The target is a bleomycin resistance protein from the Bacteroidota/Chlorobiota group.

Target sequence: MSQIKFKGIPTFRIFNYNEAVEFYINFLGFTIDWEHRFAPSEPVYMQISRNELTLHLSENKRFQTGVIIFIDTKGIEEFHNELVERNTAKSIPEVSETDWQTLQMEIEDPFGNLLRFNETI

Starting minibinder sequence: SAREYEVRFRDSEESFEQYLGFFFGFSPEDARRAYAIYRALRAGEPVSDEQLRFSNRIEIEGLSLADFLRRHIRPLN

Predicted structure:
């Protein structure tokens, strides 16, 4: 039987490599899988991942920011606790209950992209 | 044209397969063979005759696969 399969990988516009690493790797706990530049002075294109979540980050000016992703999550309160423990100087968005019987935490990256973590109760 | 690619990897077969597949259209099998060559080069070990023949059948930006890997691929720090 033919089995069509899809796996989507969102691409976020970033403006600064070091700020992206600080936010995604050092704060959110992603791992960098690879980085690509067509030459050392060119914009980076990179893949990061944590568990089942894979993202691409691009410095290419052709992309605009403001991308929102919905992230179906298990363990959202444990994840929130991890972020609080890792960050002593920042305000972390709270986990809140929605009108749809889900728990939600929305985190904006430094570039205007939004990660919407959501867990069905 | 010869570009001065800068590529850094988390040293894993999976990351290598994903990168080569995304940018150069490698099959998973060919990417695994390329990774084996990369590991030999990193270890300072000779590539086998079979690996050299595979490498010489592949051209990226005017280089054999082995030369491309040697010149442009670096581990992530």
């Amino acid at each position: 039987m033919s089995q069509i399969k899809f796996k989507g990988i969102p691409t976020f516009r970033i403006f600064n490599y070091n700020e992206a690493v600080e936010f995604y790797i050092n704060f959110l706990g992603f791992t960098i899988d690879w980085e690509h530049r067509f030459a050392p002075s060119e914009p980076v294109y990179m893949q990061i991942s944590r568990n089942e979540l894979t993202l691409h980050l691009s410095e290419n000016k052709r992309f605009q920011t403001g991308v929102i992703i919905f992230i179906d999550t298990k363990g959202i309160e444990e994840f929130h606790n991890e972020l609080v423990e890792r960050n002593t100087a920042k305000s972390i968005p709270e986990v809140s209950e929605t009108d749809w019987q889900t728990l939600q935490m929305e985190i904006e990256d430094p570039f205007g992209n939004l990660l919407r973590f959501n867990e069905t109760i | 044209s010869a570009r001065e690619y800068e590529v850094r990897f988390r040293d894993s077969e999976e990351s290598f397969e994903q990168y080569l597949g995304f940018f150069f259209g490698f099959s998973p099998e060919d990417a695994r063979r390329a990774y084996a060559i990369y590991r030999a080069l990193r270890a300072g070990e000779p590539v086998s005759d079979e690996q050299l023949r595979f490498s010489n059948r592949i051209e990226i930006e005017g280089l054999s696969l082995a030369d491309f890997l040697r010149r442009h691929i670096r581990p992530l720090n």

All structures and binding effects here are computed, and would need experiments to confirm them.

The starting binder is the first template, the design to beat. Its Tyr19, in the first helix, packs against target Trp34 and His36 and hydrogen-bonds to His36. Is predicted binding up, down or flat after changing tyrosine 19 to phenylalanine?

Down. The variant has no reliable modelled placement. Since only the hydroxyl is removed, its hydrogen bond probably matters.

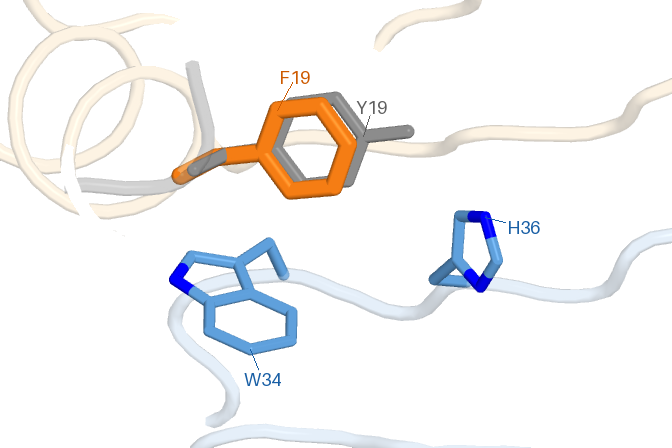
Tyrosine 19 to phenylalanine beside target Trp34 and His36, with the old side chain gray, the new one orange and target residues blue. Each close-up shows one of several predicted models, with close polar atoms joined by dashes; the text follows the consensus of the predictions, so the two can differ.

Binder Gln18, in the same helix, hydrogen-bonds to target Gln47, while loop residue Leu76 rests on target Ile32 and Glu35. How does predicted binding shift, if at all, with glutamine 18 to histidine and leucine 76 to alanine?

It shifts downward, and the binder's position becomes uncertain. Histidine may fit poorly, or alanine may give up useful packing; the effects cannot be separated.

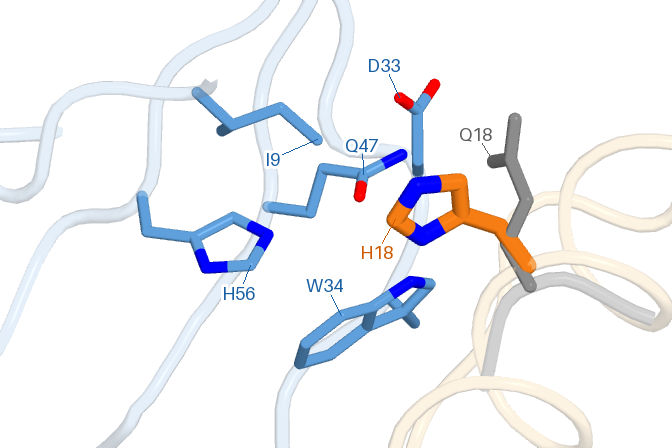
Glutamine 18 to histidine near target Asp33, Trp34, Gln47 and His56.

Binder loop residue Arg3 lies against target Phe38, and helical Phe22 against target Trp34, Tyr45 and His56. Does changing arginine 3 to methionine and phenylalanine 22 to serine improve predicted binding?

No, it makes it worse, with no dependable pose. Losing a large ring from that aromatic patch is a plausible cause, though either substitution could be responsible.

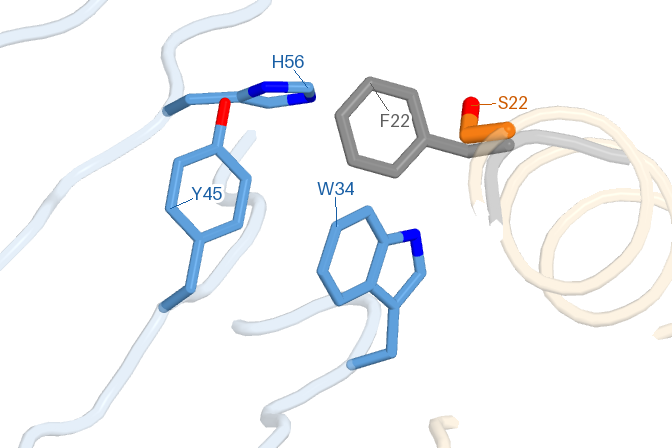
Phenylalanine 22 to serine beside target Trp34, Tyr45 and His56.

Phe9, on the binder's first strand, packs against target Trp34. Is predicted binding up, down or flat after changing phenylalanine 9 to leucine?

Up, and this variant becomes the template. Leucine still meets Trp34. Binder Tyr5 gains a backbone hydrogen bond to target Phe38, Arg8 packs on target Glu35, and Ser15 trades packing on target Asp33 for a hydrogen bond to its backbone, while Arg10 loses its backbone bond to Asp33. The smaller side chain may let the strand settle differently.

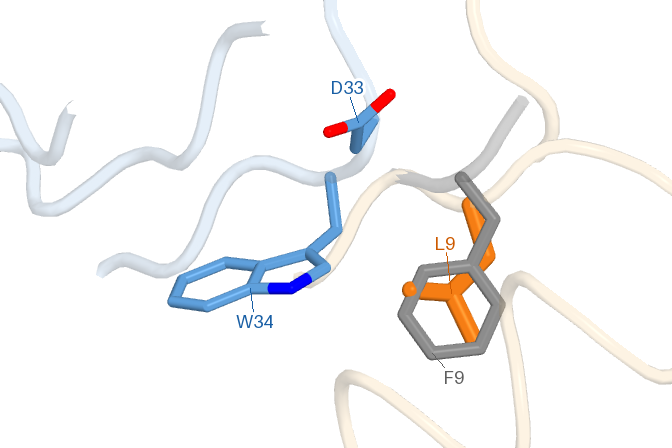
Phenylalanine 9 to leucine beside target Asp33 and Trp34.

Besides its backbone bond, binder loop residue Tyr5 packs against target His36 and Phe38. How does predicted binding shift, if at all, with tyrosine 5 to histidine?

It shifts downward. Histidine keeps those contacts, and binder Val7 even gains one with His36, so the contacts do not explain the decline. A smaller, more polar ring may cover this surface less well.

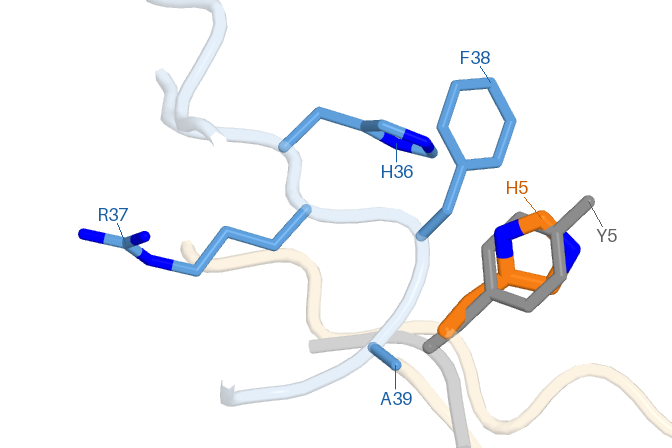
Tyrosine 5 to histidine beside target His36, Arg37, Phe38 and Ala39.

In the current template, binder Gln18 only grazes target Asp33, Trp34 and Gln47. Does changing glutamine 18 to serine improve predicted binding?

Yes, by a large margin, making this the template. Ser18 hydrogen-bonds to Trp34 and Gln47. Binder Arg10 regains its backbone bond to Asp33, and Glu6 and Val7 pack on target Arg37 and His36, respectively. A short polar side chain probably fits where a longer one gets in the way.

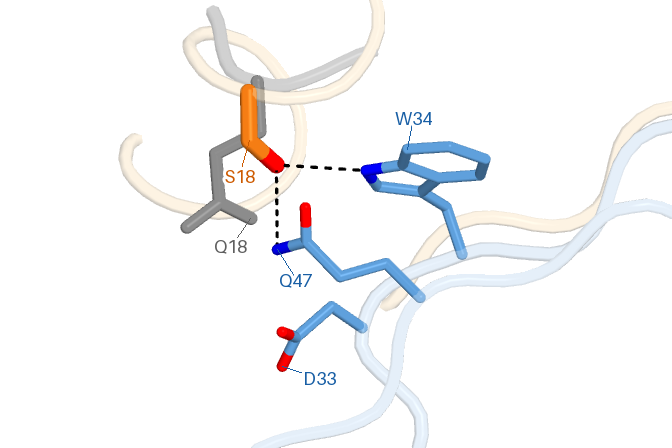
Glutamine 18 to serine beside target Asp33, Trp34 and Gln47.

Binder strand residue Glu6 makes a backbone hydrogen bond and a salt bridge with target Arg37, and packs against it and Pro40. Helical Phe23 lies on target Trp34 and His36. Is predicted binding up, down or flat after changing glutamate 6 to tryptophan and phenylalanine 23 to leucine?

Down. Both new residues keep their packing partners and the backbone bond survives, but the salt bridge disappears, as does binder Leu76's contact with target Glu35. The lost charge is a likely cause, although Leu23 may contribute.

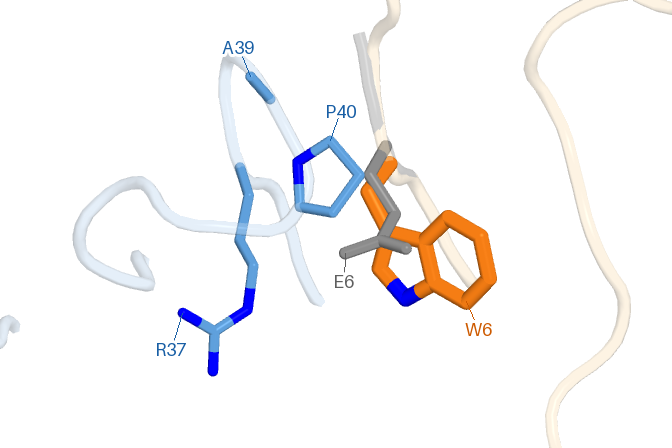
Glutamate 6 to tryptophan beside target Arg37, Ala39 and Pro40.

Ile58, in a binder loop, has no lasting contact with the target. How does predicted binding shift, if at all, with isoleucine 58 to leucine?

It hardly shifts, and the template stands. Leucine is chemically similar and likewise stays off the interface.

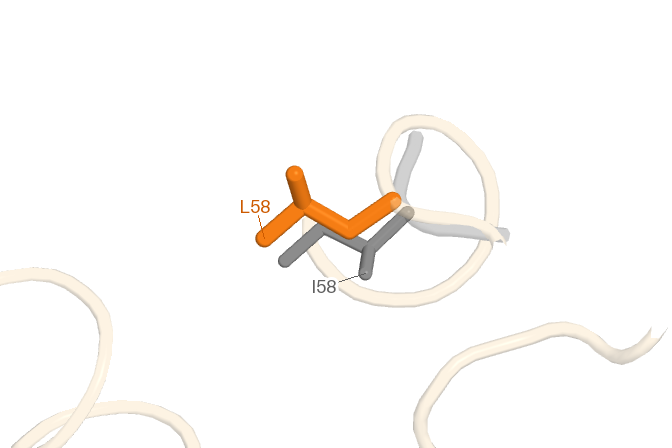
Isoleucine 58 to leucine, with no target residue close enough to show.

The template's Glu6 still pairs with target Arg37 and touches Pro40. Does changing glutamate 6 to asparagine improve predicted binding?

No, it makes it worse. Only the backbone bond to Arg37 remains. Both neutral replacements at this position lose the salt bridge, suggesting that the negative charge matters.

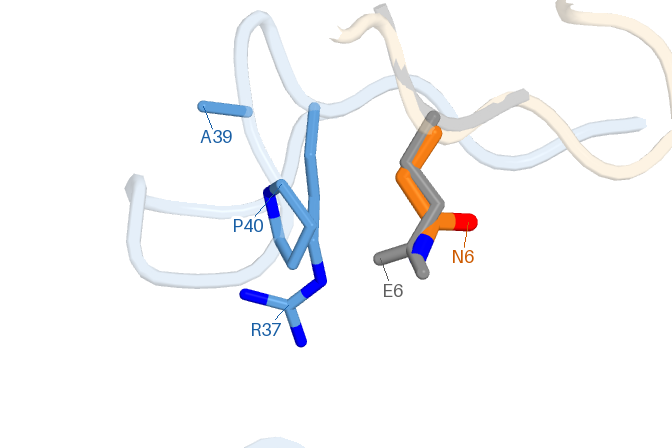
Glutamate 6 to asparagine beside target Arg37, Ala39 and Pro40.

Binder loop residue Phe26 makes no consistent target contact. Is predicted binding up, down or flat after changing phenylalanine 26 to valine?

Flat, so the template stays. Valine makes none either, and the ring seems dispensable for the modelled interaction.

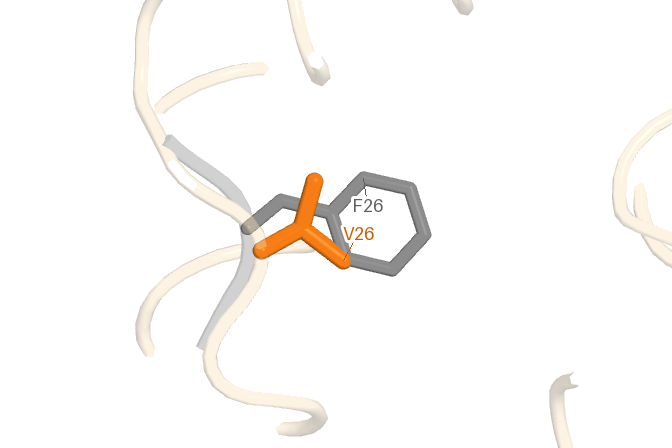
Phenylalanine 26 to valine, with no target residue nearby.

Ser48 also occupies a binder loop off the interface. How does predicted binding shift, if at all, with serine 48 to threonine?

It stays about level, and the substitution is not kept. The added methyl group brings no target contact.

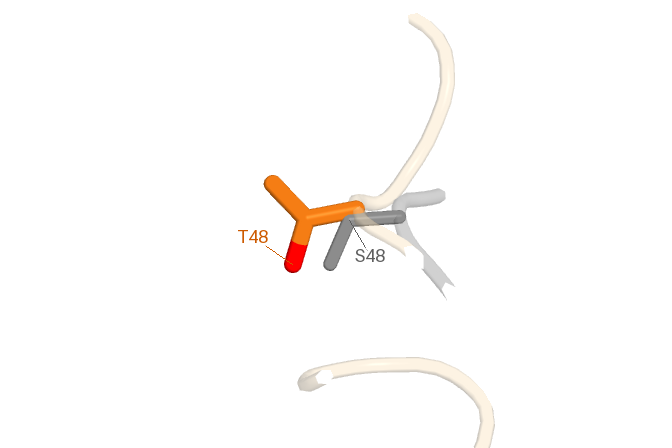
Serine 48 to threonine, with no target residue in view.

Arg10, just beyond the binder's first strand, packs against target Thr31 and Asp33, and makes a salt bridge and a backbone hydrogen bond with Asp33. Does changing arginine 10 to glycine improve predicted binding?

No, it makes it worse. Glycine retains only the backbone bond. Losing the charge pair and packing probably accounts for this, perhaps together with a floppier loop.

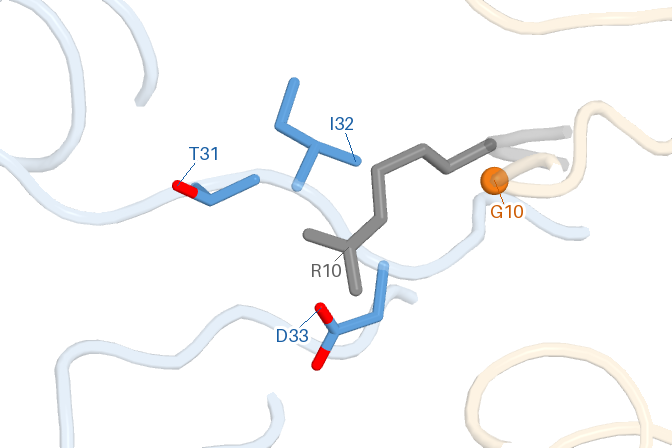
Arginine 10 to glycine beside target Thr31, Ile32 and Asp33.

Binder Phe22 rests on target Trp34, Tyr45 and His56. Is predicted binding up, down or flat after changing phenylalanine 22 to tyrosine?

Flat, and the template keeps phenylalanine. Tyrosine packs on Tyr45 and His56 and adds a hydrogen bond to Tyr45, but loses Trp34. The gain and loss may cancel.

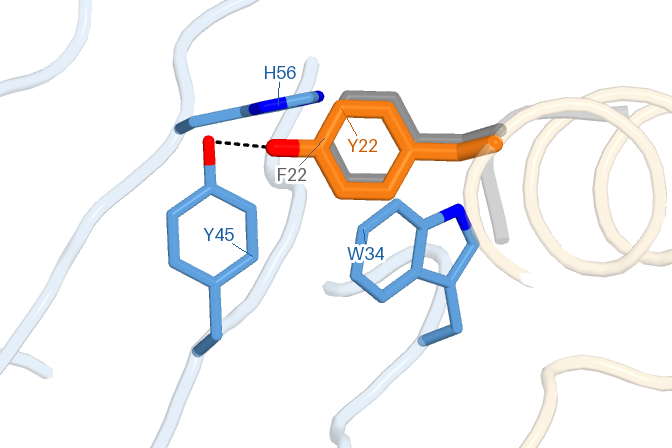
Phenylalanine 22 to tyrosine beside target Trp34, Tyr45 and His56.

Binder Arg10 pairs with target Asp33, while Tyr19 and Phe23 cover target Trp34 and His36. How does predicted binding shift, if at all, with arginine 10 to leucine, tyrosine 19 to glutamate and phenylalanine 23 to leucine?

It shifts sharply downward, and no trustworthy pose emerges. The variant gives up a salt bridge and aromatic packing while putting a charge in a largely nonpolar patch; any of these could contribute.

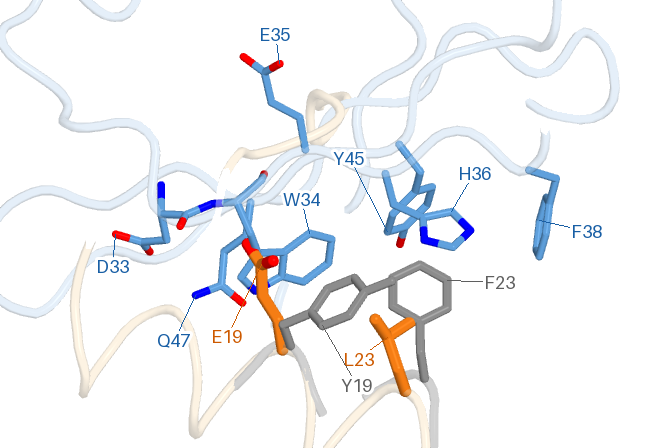
Phenylalanine 23 to leucine and tyrosine 19 to glutamate, overlaid on the template's pose near target Trp34, His36, Phe38 and Tyr45.

The template retains Arg10's salt bridge to target Asp33 and Tyr19's hydrogen bond to target His36. Does changing arginine 10 to tyrosine and tyrosine 19 to serine improve predicted binding?

No, it makes it far worse, leaving the binder's placement unresolved. Tyrosine lacks arginine's charge, and serine's hydroxyl probably cannot reach as far as tyrosine's. Their shares are unknown, but each position has already suffered from a lone substitution.

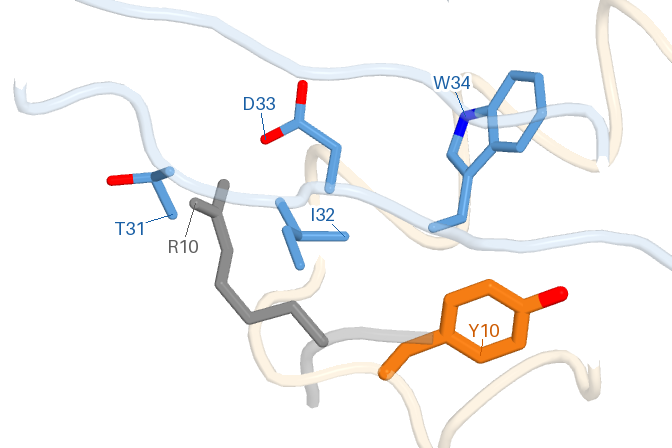
Arginine 10 to tyrosine, overlaid on the template's pose near target Thr31, Ile32, Asp33 and Trp34.

In the binder's first helix, Ser15 hydrogen-bonds to the backbone of target Asp33, while Phe16 has no regular target contact. Is predicted binding up, down or flat after changing serine 15 to alanine and phenylalanine 16 to leucine?

Up, and both enter the template. Ala15 packs against Asp33, Leu16 stays clear of the target, and binder Val7 loses contact with target His36. Both new residues favor helices, which may help, but neither can be credited alone.

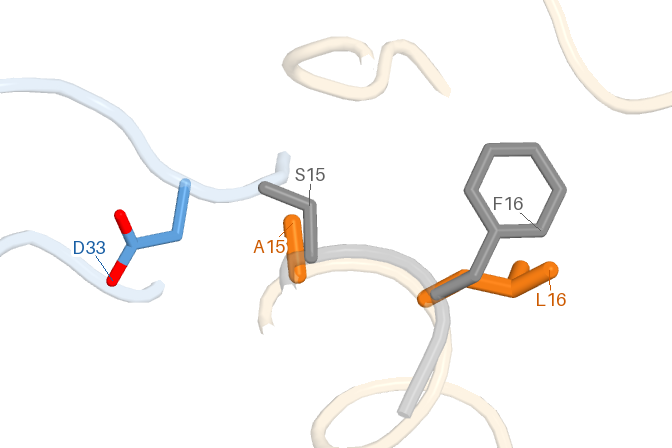
Serine 15 to alanine and phenylalanine 16 to leucine, with target Asp33.

Binder Tyr35 in the second helix, Glu59 in a loop and His72 in the fourth helix all lack stable target contacts. How does predicted binding shift, if at all, with tyrosine 35 to tryptophan, glutamate 59 to lysine and histidine 72 to asparagine?

It shifts upward, and all are carried forward. None of the new residues engages the target, and binder Tyr5 loses its backbone bond to target Phe38, so the contacts leave the gain unexplained.

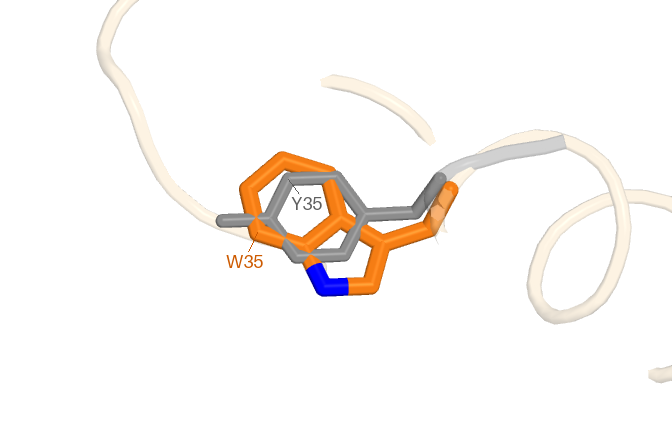
Tyrosine 35 to tryptophan, with no target residue close enough to show.

This last variant is the best overall, with a confidently modelled interface and far better predicted binding than the start. It carries Leu9, Ala15, Leu16, Ser18, Trp35, Lys59 and Asn72.

Final sequence: SAREYEVRLRDSEEALESYLGFFFGFSPEDARRAWAIYRALRAGEPVSDEQLRFSNRIKIEGLSLADFLRRNIRPLN

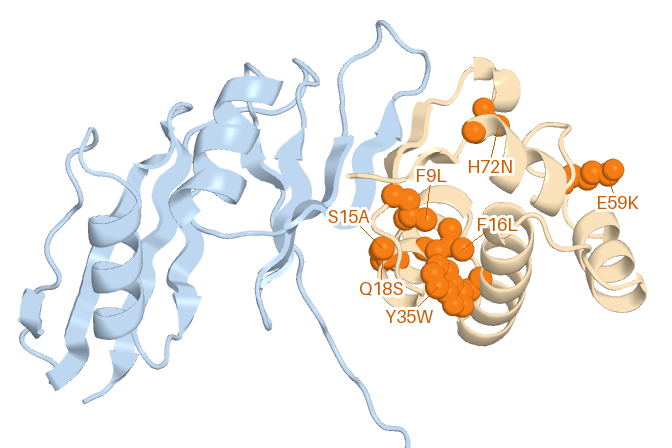
The final complex, with the target pale blue, the binder pale orange and side chains that differ from the start as orange spheres.

The predictions favor a binder that pairs its backbone with the target strand from Asp33 to Arg37 and matches the charges along it: Glu6 to target Arg37, Arg8 to target Glu35 and Arg10 to target Asp33. Target Trp34, His36, Phe38, Tyr45 and His56 are best covered by aromatic side chains, with tyrosine at binder positions 5 and 19, phenylalanine or tyrosine at 22, and phenylalanine at 23, though 23 is never varied alone.

They also favor small residues where the helix meets the target, above all serine at binder position 18, hydrogen-bonding to target Trp34 and Gln47, and more tentatively alanine at 15. Leucine is preferred to phenylalanine at 9. The changes to avoid are removing the charge at 6 or 10, taking the hydroxyl from Tyr19, and shrinking the rings that cover the target's aromatic surface.